Substitutions in an antibody Fv modelled against a DUF3717 protein

The target was a DUF3717 domain-containing protein from Paraburkholderia sediminicola, or possibly one domain of it. The site combined a helical surface with an adjoining loop. All structures and outcomes here reflect a computed view of the interface, and none was measured in a laboratory.

Target sequence: MDQQPALPEEPHVTIVDVENAINVWRNRSPSPVSDDEPLILCTQARTLADLYGRMIVDRRTSVPIANVTAAQKVALEQAKP

Starting heavy-chain and light-chain variable domains: VH: EVQLVESGGGLVQPGGSLRLSCAASGFTVSNYYIHWVRQAPGKGLEWVASIRTNGGVTSYADSVKGRFTISADTSKNTAYLQMNSLRAEDTAVYYCAREEKLVVLYWGQGTLVTVSS VL: DIQMTQSPSSLSASVGDRVTITCRASQSISILLAWYQQKPGKAPKLLIYSASTLESGVPSRFSGSRSGTDFTLTISSLQPEDFATYYCQQLLGKYATFGQGTKVEIK

The predicted pose of the binder on its target:
């Protein structure tokens, strides 16, 4: 194995990662937790939608993880299998 | 080329049943949300149901819950809408549509369902 | 559920007019809104996605914008083929939600 203690490039989040995570959270949002509450995007899907929308506007397929909020990072991690 | 072709529409009496098909080509249906959207004559668009087979997700509009079932057969690359206990207000053109980029639907040409005595 | 309130429900206009259609979301959907054109007897056709991005092959006289939860479709110079019904749509929630539609008619 290459021994090199290579410092990886700054970690990035891809638009595909964000899209997949949004779909995971959409799938987890049962209709509805309570019929009386407005059926919002769950908090996780909504915060990721803000990231996704900005990436589309900026025409970016990835962003450095430093540009991702703590809530967005948590939502991405919790969407992983 | 991506295509969606609906079929199975027709005339049916109230209380009857009908199964619509949405045959897809140019993509694998199980990898996408597939939606059914209907439009009553002279009216706007109304979302009916969606499925994504990868992930086992189905969702229904309140107006059709308990009466309609969306499904997919990956071996035939086809989605289905089983419509039971049909009512006059279910009369509409039914479109199937593929979701892409979370906000974009690409539509088939529609199939007419008429529920009339 | 996210409500999409579209206005006006109809308008009459002449070829060459500037036409503006508005859609308001009941809660934030970021920029994730699409506009569709539908002609009688046809399926809806995508015009704009992500609030302001033109779909391939759509004439540049169509444009979209957002201010908060208010979204606008503008046709800068109406052409004869633009007489149609227009719908806004969000899909970010669990369900698709459409505006009520705006019919653009020839004056």
């Amino acid at each position: 194995m290459d021994q090199q203690p290579a410092l990886p490039e700054e970690p990035h989040v891809t638009i595909v990662d964000v899209e997949n995570a949004i779909n995971v959270w959409r799938n987890r949002s049962p209709s509805p937790v309570s019929d009386d509450e407005p059926l919002i995007l769950c908090t996780q899907a909504r915060t990721l939608a803000d990231l996704y929308g900005r990436m589309i506007v900026d025409r970016r397929t990835s962003v450095p993880i430093a540009n991702v909020t703590a809530a967005q990072k948590v939502a991405l991690e919790q969407a992983k299998p | 080329e991506v295509q969606l072709v609906e079929s199975g529409g027709g005339l049916v009496q109230p209380g009857g049943s009908l199964r619509l098909s949405c045959a897809a080509s140019g993509f694998t249906v199980s990898n996408y949300y597939i939606h059914w959207v209907r439009q009553a004559p002279g009216k706007g668009l109304e979302w009916v149901a969606s499925i994504r087979t990868n992930g086992g997700v189905t969702s229904y509009a309140d107006s059709v819950k308990g009466r309609f079932t969306i499904s997919a057969d990956t071996s035939k690359n086809t989605a289905y809408l089983q419509m039971n206990s049909l009512r006059a207000e279910d009369t509409a053109v039914y479109y199937c549509a593929r979701e892409e980029k979370l906000v974009v639907l690409y539509w088939g040409q529609g199939t007419l369902v008429t529920v009339s005595s | 559920d996210i409500q999409m309130t579209q206005s006006p429900s109809s308008l009459s206009a002449s070829v060459g007019d500037r036409v503006t259609i508005t859609c308001r979301a009941s809660q934030s959907i970021s920029i994730l809104l699409a506009w569709y054109q539908q002609k009688p007897g046809k399926a809806p056709k995508l015009l704009i996605y992500s609030a302001s991005t033109l779909e391939s092959g759509v004439p540049s006289r169509f444009s979209g914008s957002r201010s908060g939860t208010d979204f606008t479709l503008t046709i800068s110079s109406l052409q004869p083929e633009d007489f149609a019904t227009y719908y806004c749509q969000q899909l970010l929630g669990k369900y698709a939600t459409f505006g009520q539609g705006t019919k653009v008619e020839i004056k």

Numbering runs sequentially along each chain. The target's helical surface included Glu19 to Asn27 and Ala45 to Val57, and its loop ran from Ser29 to Leu41. At the start, the heavy chain lay mainly against the first helical stretch, while the light chain covered the second and the loop. Each candidate was built from, and compared with, the best design so far.

The first candidate had serine in place of heavy-chain Glu99, arginine in place of light-chain Ser50, alanine in place of light-chain Leu92 and glycine in place of light-chain Tyr95. The calculation disfavored it. On the target, Glu99 had formed a salt bridge with Arg26, Ser50 had grazed Ile56, Leu92 had rested against Leu41 and Ala49, and Tyr95 against Leu39. The candidate could not be placed reliably. Removing a charge pair and two large side chains plausibly hurt, but no single substitution could be blamed.

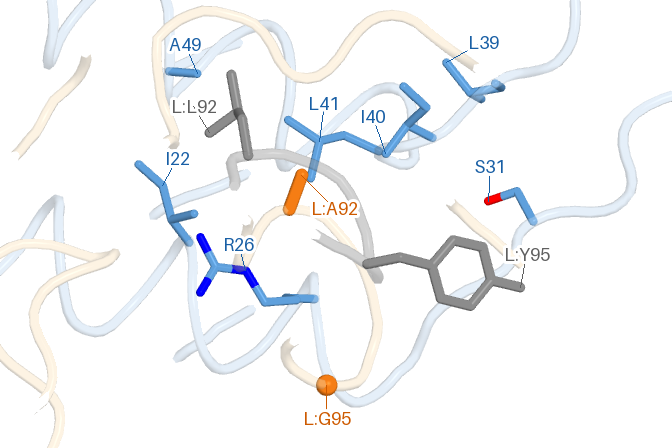
Alanine in place of light-chain Leu92 and glycine in place of light-chain Tyr95 near target Leu39, Leu41 and Ala49, with old side chains gray, new ones orange and target residues blue. Throughout, dashed lines are the polar contacts of just the one model drawn; the description keeps to bonds found in a majority of the models.

Serine in place of light-chain Leu91, in CDR-L3, left predicted affinity about the same. The leucine had only brushed target Arg26, and the serine hydrogen-bonded to it through its own backbone. Elsewhere, contacts with target Arg26 and Val57 and a backbone bond to target Leu39 disappeared, perhaps offsetting the gain.

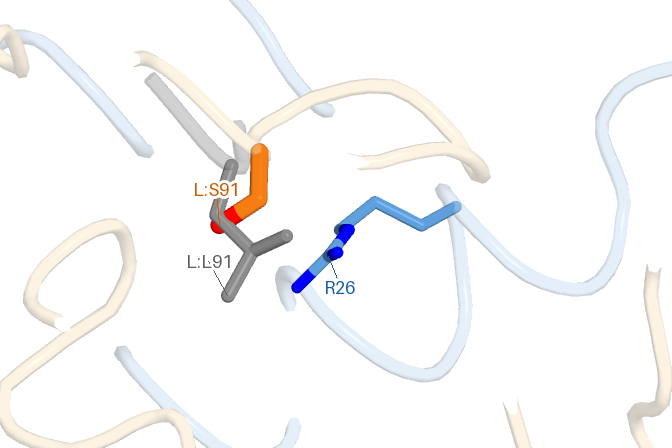
Serine in place of light-chain Leu91, beside target Arg26.

Asparagine in place of light-chain Gly93 was computed to be roughly neutral. The glycine had been at the fringe of target Arg26 and Leu41, whereas the asparagine only skimmed Arg26 and its amide found no hydrogen-bond partner on the target. Heavy-chain Tyr33 shifted its packing from target Arg26 to Asn27, and other contacts with target Arg26 and Val57 lapsed.

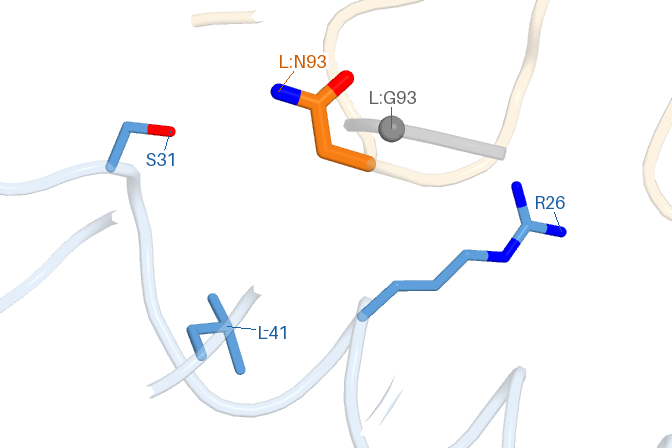
Asparagine in place of light-chain Gly93, with target Arg26, Ser31 and Leu41.

Another candidate combined tyrosine in place of heavy-chain Leu102 with three light-chain substitutions: isoleucine in place of Ser28, phenylalanine in place of Ser52 and histidine in place of Tyr95. Predicted affinity increased, and this became the best design so far. In CDR-H3, the tyrosine kept the leucine's contacts with target Glu19, Ile22, Arg26 and Tyr52, and added hydrogen bonds to Asn23 and the Glu19 backbone. A ring bearing a hydroxyl suits such a partly nonpolar, partly polar patch.

In the light chain, Ile28 leaned on target Arg46, where the serine had only approached Asp50. Phe52 just reached target Val57, and His95 touched target Leu39 more lightly than the tyrosine had. Light-chain Gln27 also gained hydrogen bonds to the target loop backbone, and light-chain Ser30 gained one to target Asp50. All four substitutions were carried forward, their separate contributions unresolved.

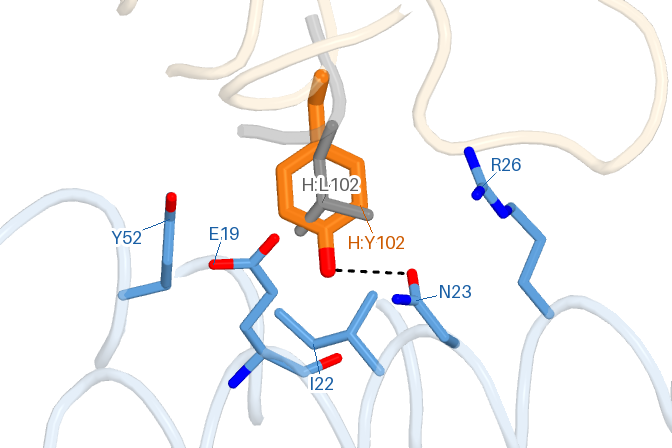
Tyrosine in place of heavy-chain Leu102, among target Glu19, Ile22, Asn23, Arg26 and Tyr52.

With threonine in place of light-chain Leu32, the candidate was inferior by the score. This CDR-L1 leucine had sat against target Ala49 and Tyr52, and no dependable binding geometry emerged without it. The shorter, more polar threonine probably covered that nonpolar surface less well.

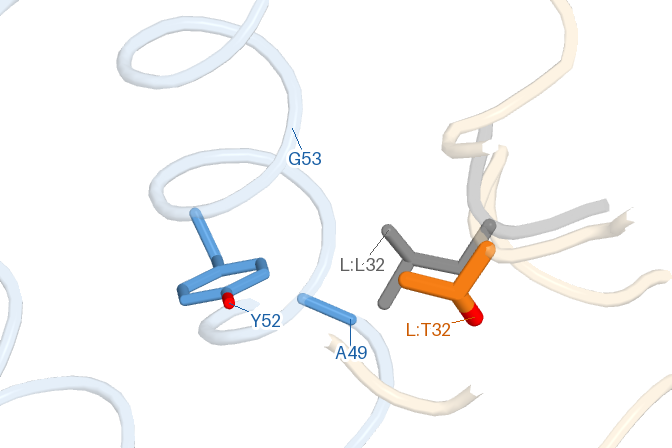
Threonine in place of light-chain Leu32, near target Ala49, Tyr52 and Gly53.

Valine in place of light-chain Leu91 was computed to be unfavorable. Both residues made the same backbone hydrogen bond to target Arg26, so the contacts did not explain the result. Since serine had been tolerated in the starting design, valine's branching close to the backbone was a likelier cause than its smaller size.

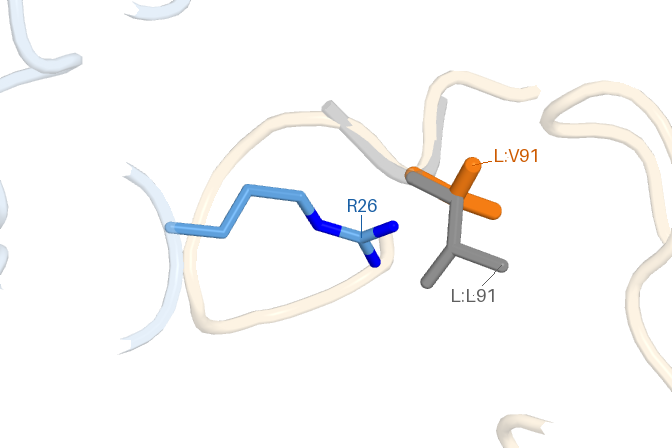
Valine in place of light-chain Leu91, next to target Arg26.

Histidine in place of light-chain Tyr49 made little difference to the score. This framework tyrosine had been in marginal contact with target Ile56, and the histidine made no consistent contact, so there was apparently little to lose. The tyrosine stayed.

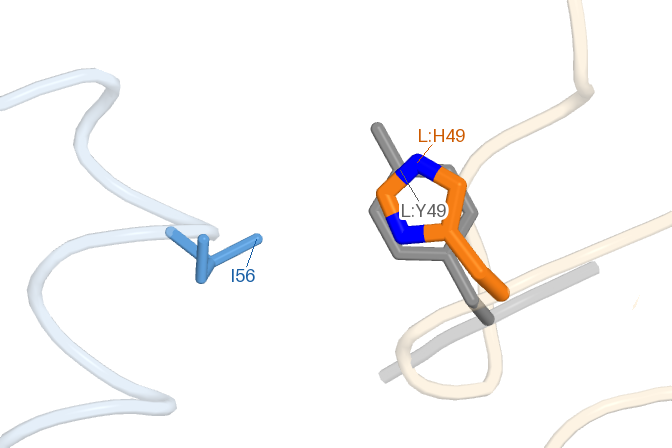
Histidine in place of light-chain Tyr49, with target Ile56.

Phenylalanine in place of heavy-chain Tyr102 was then joined by arginine in place of Ile31, proline in place of Tyr49 and serine in place of Leu92, all three in the light chain. The calculation strongly disfavored the set, and the complex could not be modelled with confidence. Phenylalanine lacked the tyrosine's hydrogen-bonding hydroxyl, and serine offered little to target Leu41 and Ala49. Arginine brought bulk and charge to where Ile31 had met target Gly53, while proline may have distorted a framework strand. Any of these could have contributed.

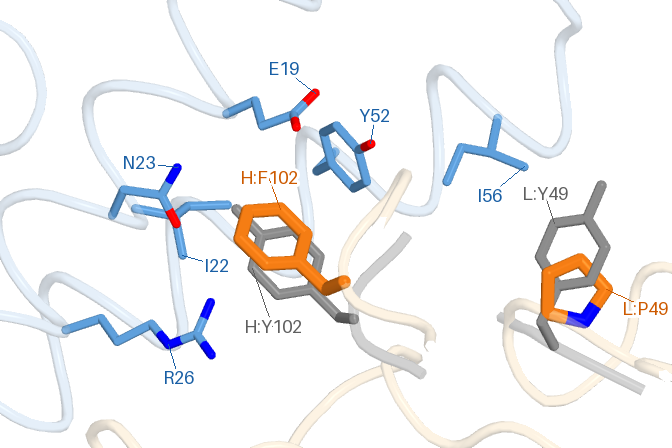
Phenylalanine in place of heavy-chain Tyr102 and proline in place of light-chain Tyr49, with target Glu19, Asn23, Tyr52 and Ile56.

The next candidate carried tryptophan in place of heavy-chain Tyr102 and, in the light chain, glutamine in place of Ile28, asparagine in place of Phe52 and threonine in place of Leu92. Predicted affinity decreased sharply, and the Fv's position on the target became uncertain. Tryptophan is larger than tyrosine and presents its polar group differently. The other substitutions put polar groups where nonpolar ones had met target Arg46, Val57, Leu41 and Ala49, so the cause could not be isolated.

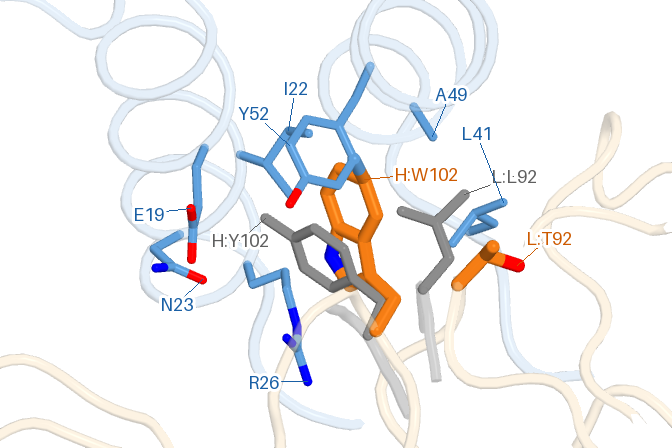
Tryptophan in place of heavy-chain Tyr102 and threonine in place of light-chain Leu92, with target Ile22, Arg26, Leu41, Ala49 and Tyr52.

Leucine in place of heavy-chain Tyr102, a return to the starting residue, was far inferior by the score. No reliable arrangement of the complex remained. As a lone substitution, it showed that this design depended on the tyrosine, presumably for its ring and its hydrogen bonds to target Asn23 and the Glu19 backbone. The three light-chain substitutions that had arrived with it did not sustain the gain on their own.

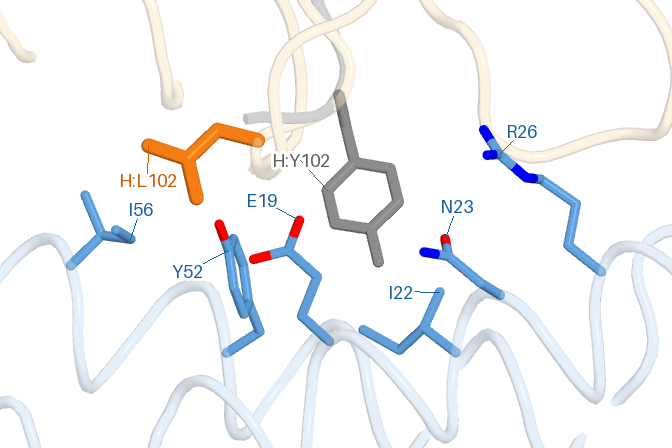
Leucine in place of heavy-chain Tyr102, overlaid on the earlier design's pose, with target Glu19, Ile22, Asn23, Arg26 and Tyr52.

Alanine in place of light-chain Lys94 decreased predicted affinity. The lysine had hydrogen-bonded to the backbone of target Ser29, whereas the alanine simply rested against target Pro30. A long side chain that donates hydrogen bonds seemed better suited to the loop's exposed backbone than a methyl group.

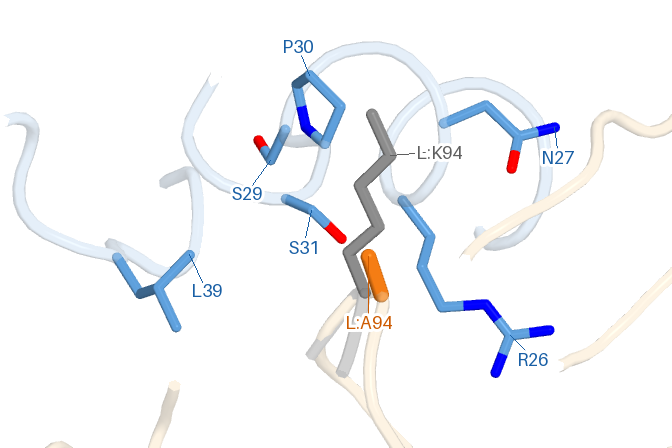
Alanine in place of light-chain Lys94, near target Ser29, Pro30 and Ser31.

Alanine in place of light-chain Gly93 was favored by the calculation and was carried forward. It kept the glycine's light contacts with target Arg26 and Leu41 and added another with Leu39. The methyl group may have filled a small nonpolar gap or steadied CDR-L3. The larger, polar asparagine had brought no such benefit, although it was tried in the starting design.

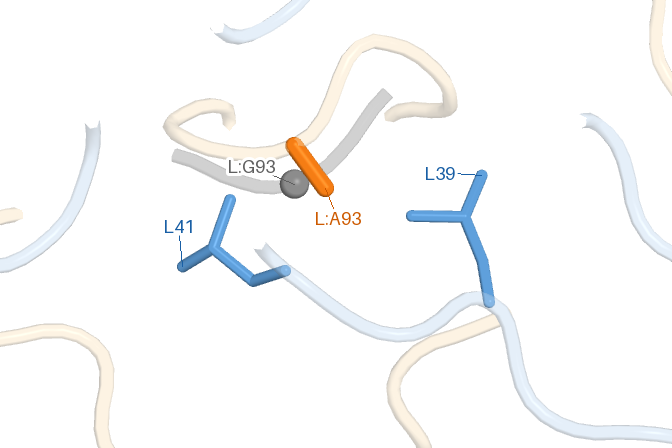
Alanine in place of light-chain Gly93, beside target Leu39 and Leu41.

Aspartate in place of light-chain Ser30 was computed to be highly unfavorable. The serine had hydrogen-bonded to target Asp50 and the Ala49 backbone. The aspartate lay against both residues and bonded to the Asp50 backbone, but it brought two negative charges close together. Repulsion, along with the loss of the serine's bonds, was the likely explanation.

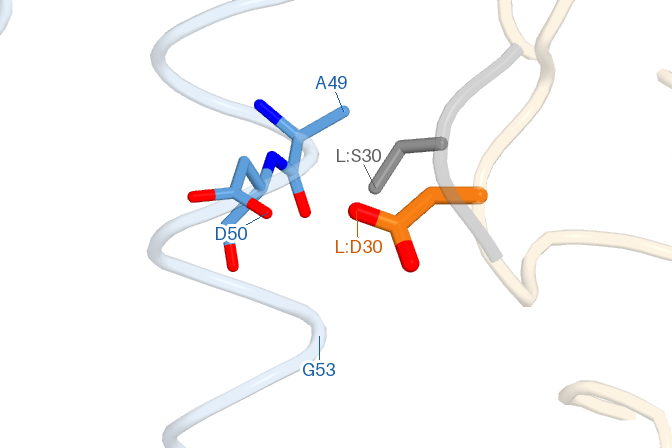
Aspartate in place of light-chain Ser30, with target Ala49, Asp50 and Gly53.

With isoleucine in place of light-chain Gln27, predicted affinity decreased steeply. The glutamine had hydrogen-bonded to the backbone of target Leu39 and Leu41, while the isoleucine could only press against Leu41. Light-chain Ser30 also lost its bonds to target Ala49 and Asp50, and light-chain Lys94 lost one to target Ser31. New packing at target Arg26 and Ala45 did not compensate. Despite its leucines, this part of the loop appeared to need a polar partner.

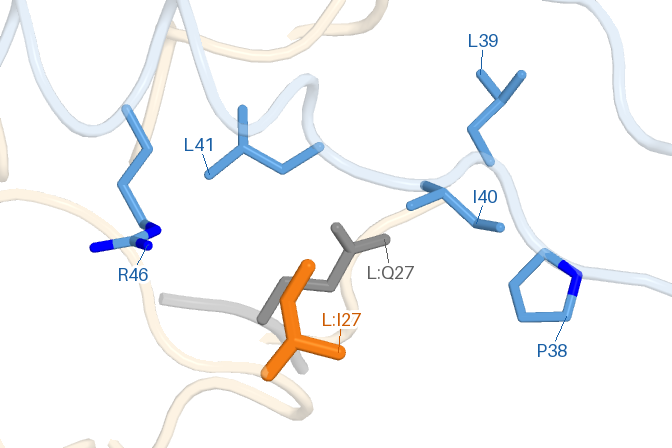
Isoleucine in place of light-chain Gln27, along target Leu39, Ile40 and Leu41.

One candidate had serine in place of heavy-chain Arg52, leucine in place of heavy-chain Tyr102, arginine in place of light-chain Ser30 and leucine in place of light-chain Tyr49. It was much inferior by the score and yielded no trustworthy complex. Arg52 and Tyr49 had only skirted target Asn23 and Ile56, respectively, but Tyr102 and Ser30 had both supplied hydrogen bonds. Leucine at heavy-chain position 102 had already been costly alone, so the result said little about whether arginine could pair with target Asp50.

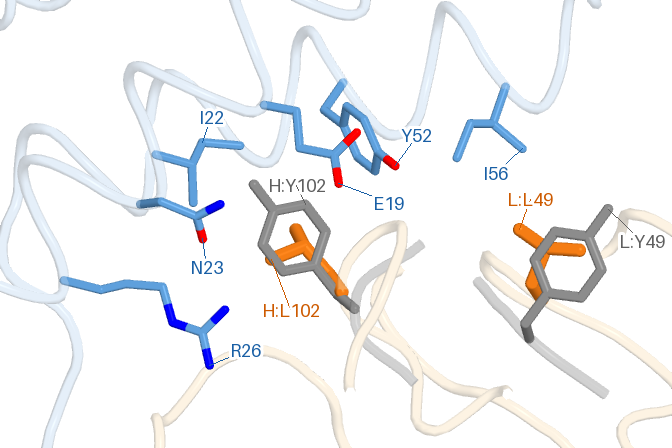
Leucine in place of both heavy-chain Tyr102 and light-chain Tyr49, with target Glu19, Ile22, Tyr52 and Ile56.

Histidine in place of Tyr33, tyrosine in place of Arg52 and asparagine in place of Tyr102, all in the heavy chain, came with tyrosine in place of light-chain Gln27. The combination was heavily disfavored by the calculation. His33 kept the hydrogen bond to target Asn27 but lost the packing against Asn23, and the new heavy-chain Tyr52 lay against target Asn27. Asn102 bonded to target Arg26 and the Glu19 backbone, yet of the tyrosine's broad packing it retained only target Ile22. Light-chain Tyr27 met target Leu41 without the glutamine's bonds to the loop backbone. These last two losses echoed earlier single substitutions, though their shares here were unknown.

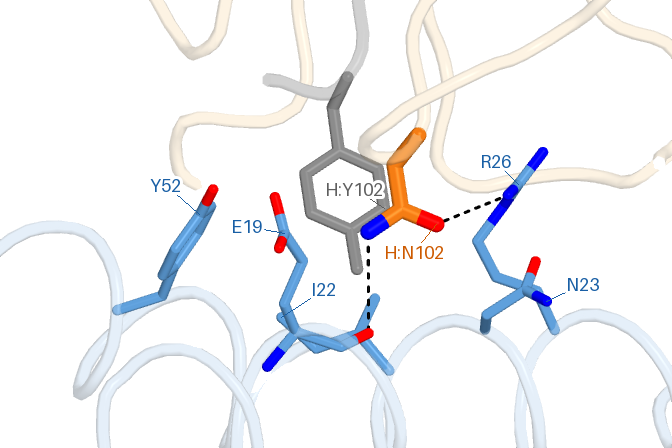
Asparagine in place of heavy-chain Tyr102, among target Glu19, Ile22, Asn23, Arg26 and Tyr52.

Leucine in place of heavy-chain Val104 was superior by the score and was kept. Neither residue made lasting contact with the target, so the interface offered no explanation. An indirect effect on the shape of CDR-H3 was possible.

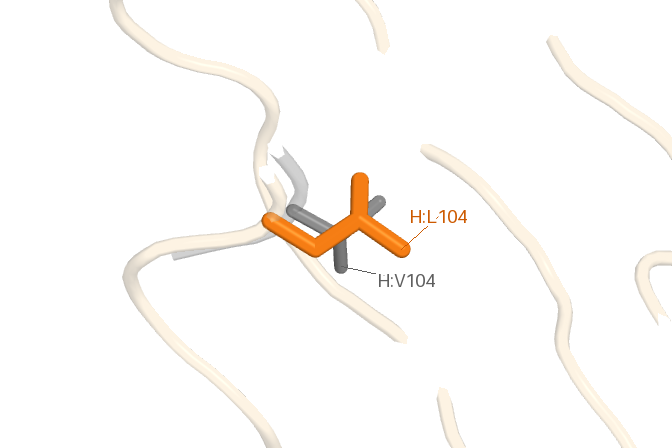
Leucine in place of heavy-chain Val104, with no target residue close enough to be drawn.

That candidate was the best overall and far superior to the start by the score, although its predicted interface carried only moderate confidence. It retained heavy-chain Tyr102 and Leu104 and light-chain Ile28, Phe52, Ala93 and His95.

Final sequences: VH: EVQLVESGGGLVQPGGSLRLSCAASGFTVSNYYIHWVRQAPGKGLEWVASIRTNGGVTSYADSVKGRFTISADTSKNTAYLQMNSLRAEDTAVYYCAREEKYVLLYWGQGTLVTVSS VL: DIQMTQSPSSLSASVGDRVTITCRASQIISILLAWYQQKPGKAPKLLIYSAFTLESGVPSRFSGSRSGTDFTLTISSLQPEDFATYYCQQLLAKHATFGQGTKVEIK

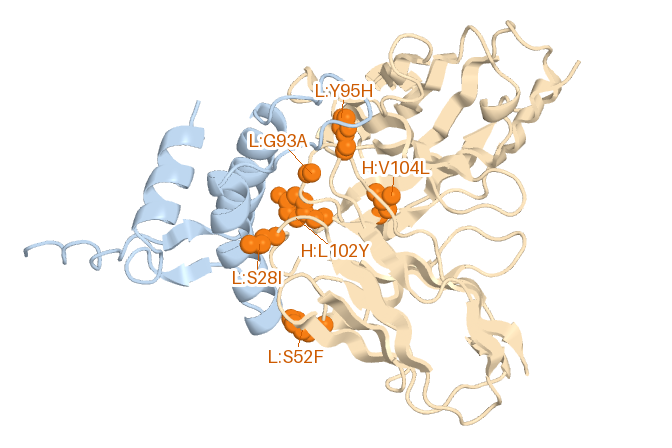
The whole final complex, with the target pale blue, the Fv pale orange and side chains that differ from the start as orange spheres.

The predictions favored a binder that paired nonpolar packing with well-placed hydrogen bonds. In the heavy chain, they favored tyrosine at position 102, covering target Ile22, Arg26 and Tyr52 while bonding to Asn23 and the Glu19 backbone, and leucine at 104 for reasons that remained unclear. Heavy-chain Glu99 and Tyr33 engaged target Arg26 and Asn27, but neither was tested alone.

In the light chain, the predictions favored Gln27 and Lys94 as hydrogen-bond partners for the target loop, a small neutral Ser30 beside target Asp50, Leu32 over target Ala49 and Tyr52, and a compact alanine at 93. Leu92 supplied further nonpolar contact, though it was only ever changed alongside other residues. The calculation disfavored a negative charge beside target Asp50, nonpolar replacements for the residues bonding to the loop backbone, threonine at light-chain position 32, valine at light-chain position 91 and every candidate that gave up heavy-chain Tyr102.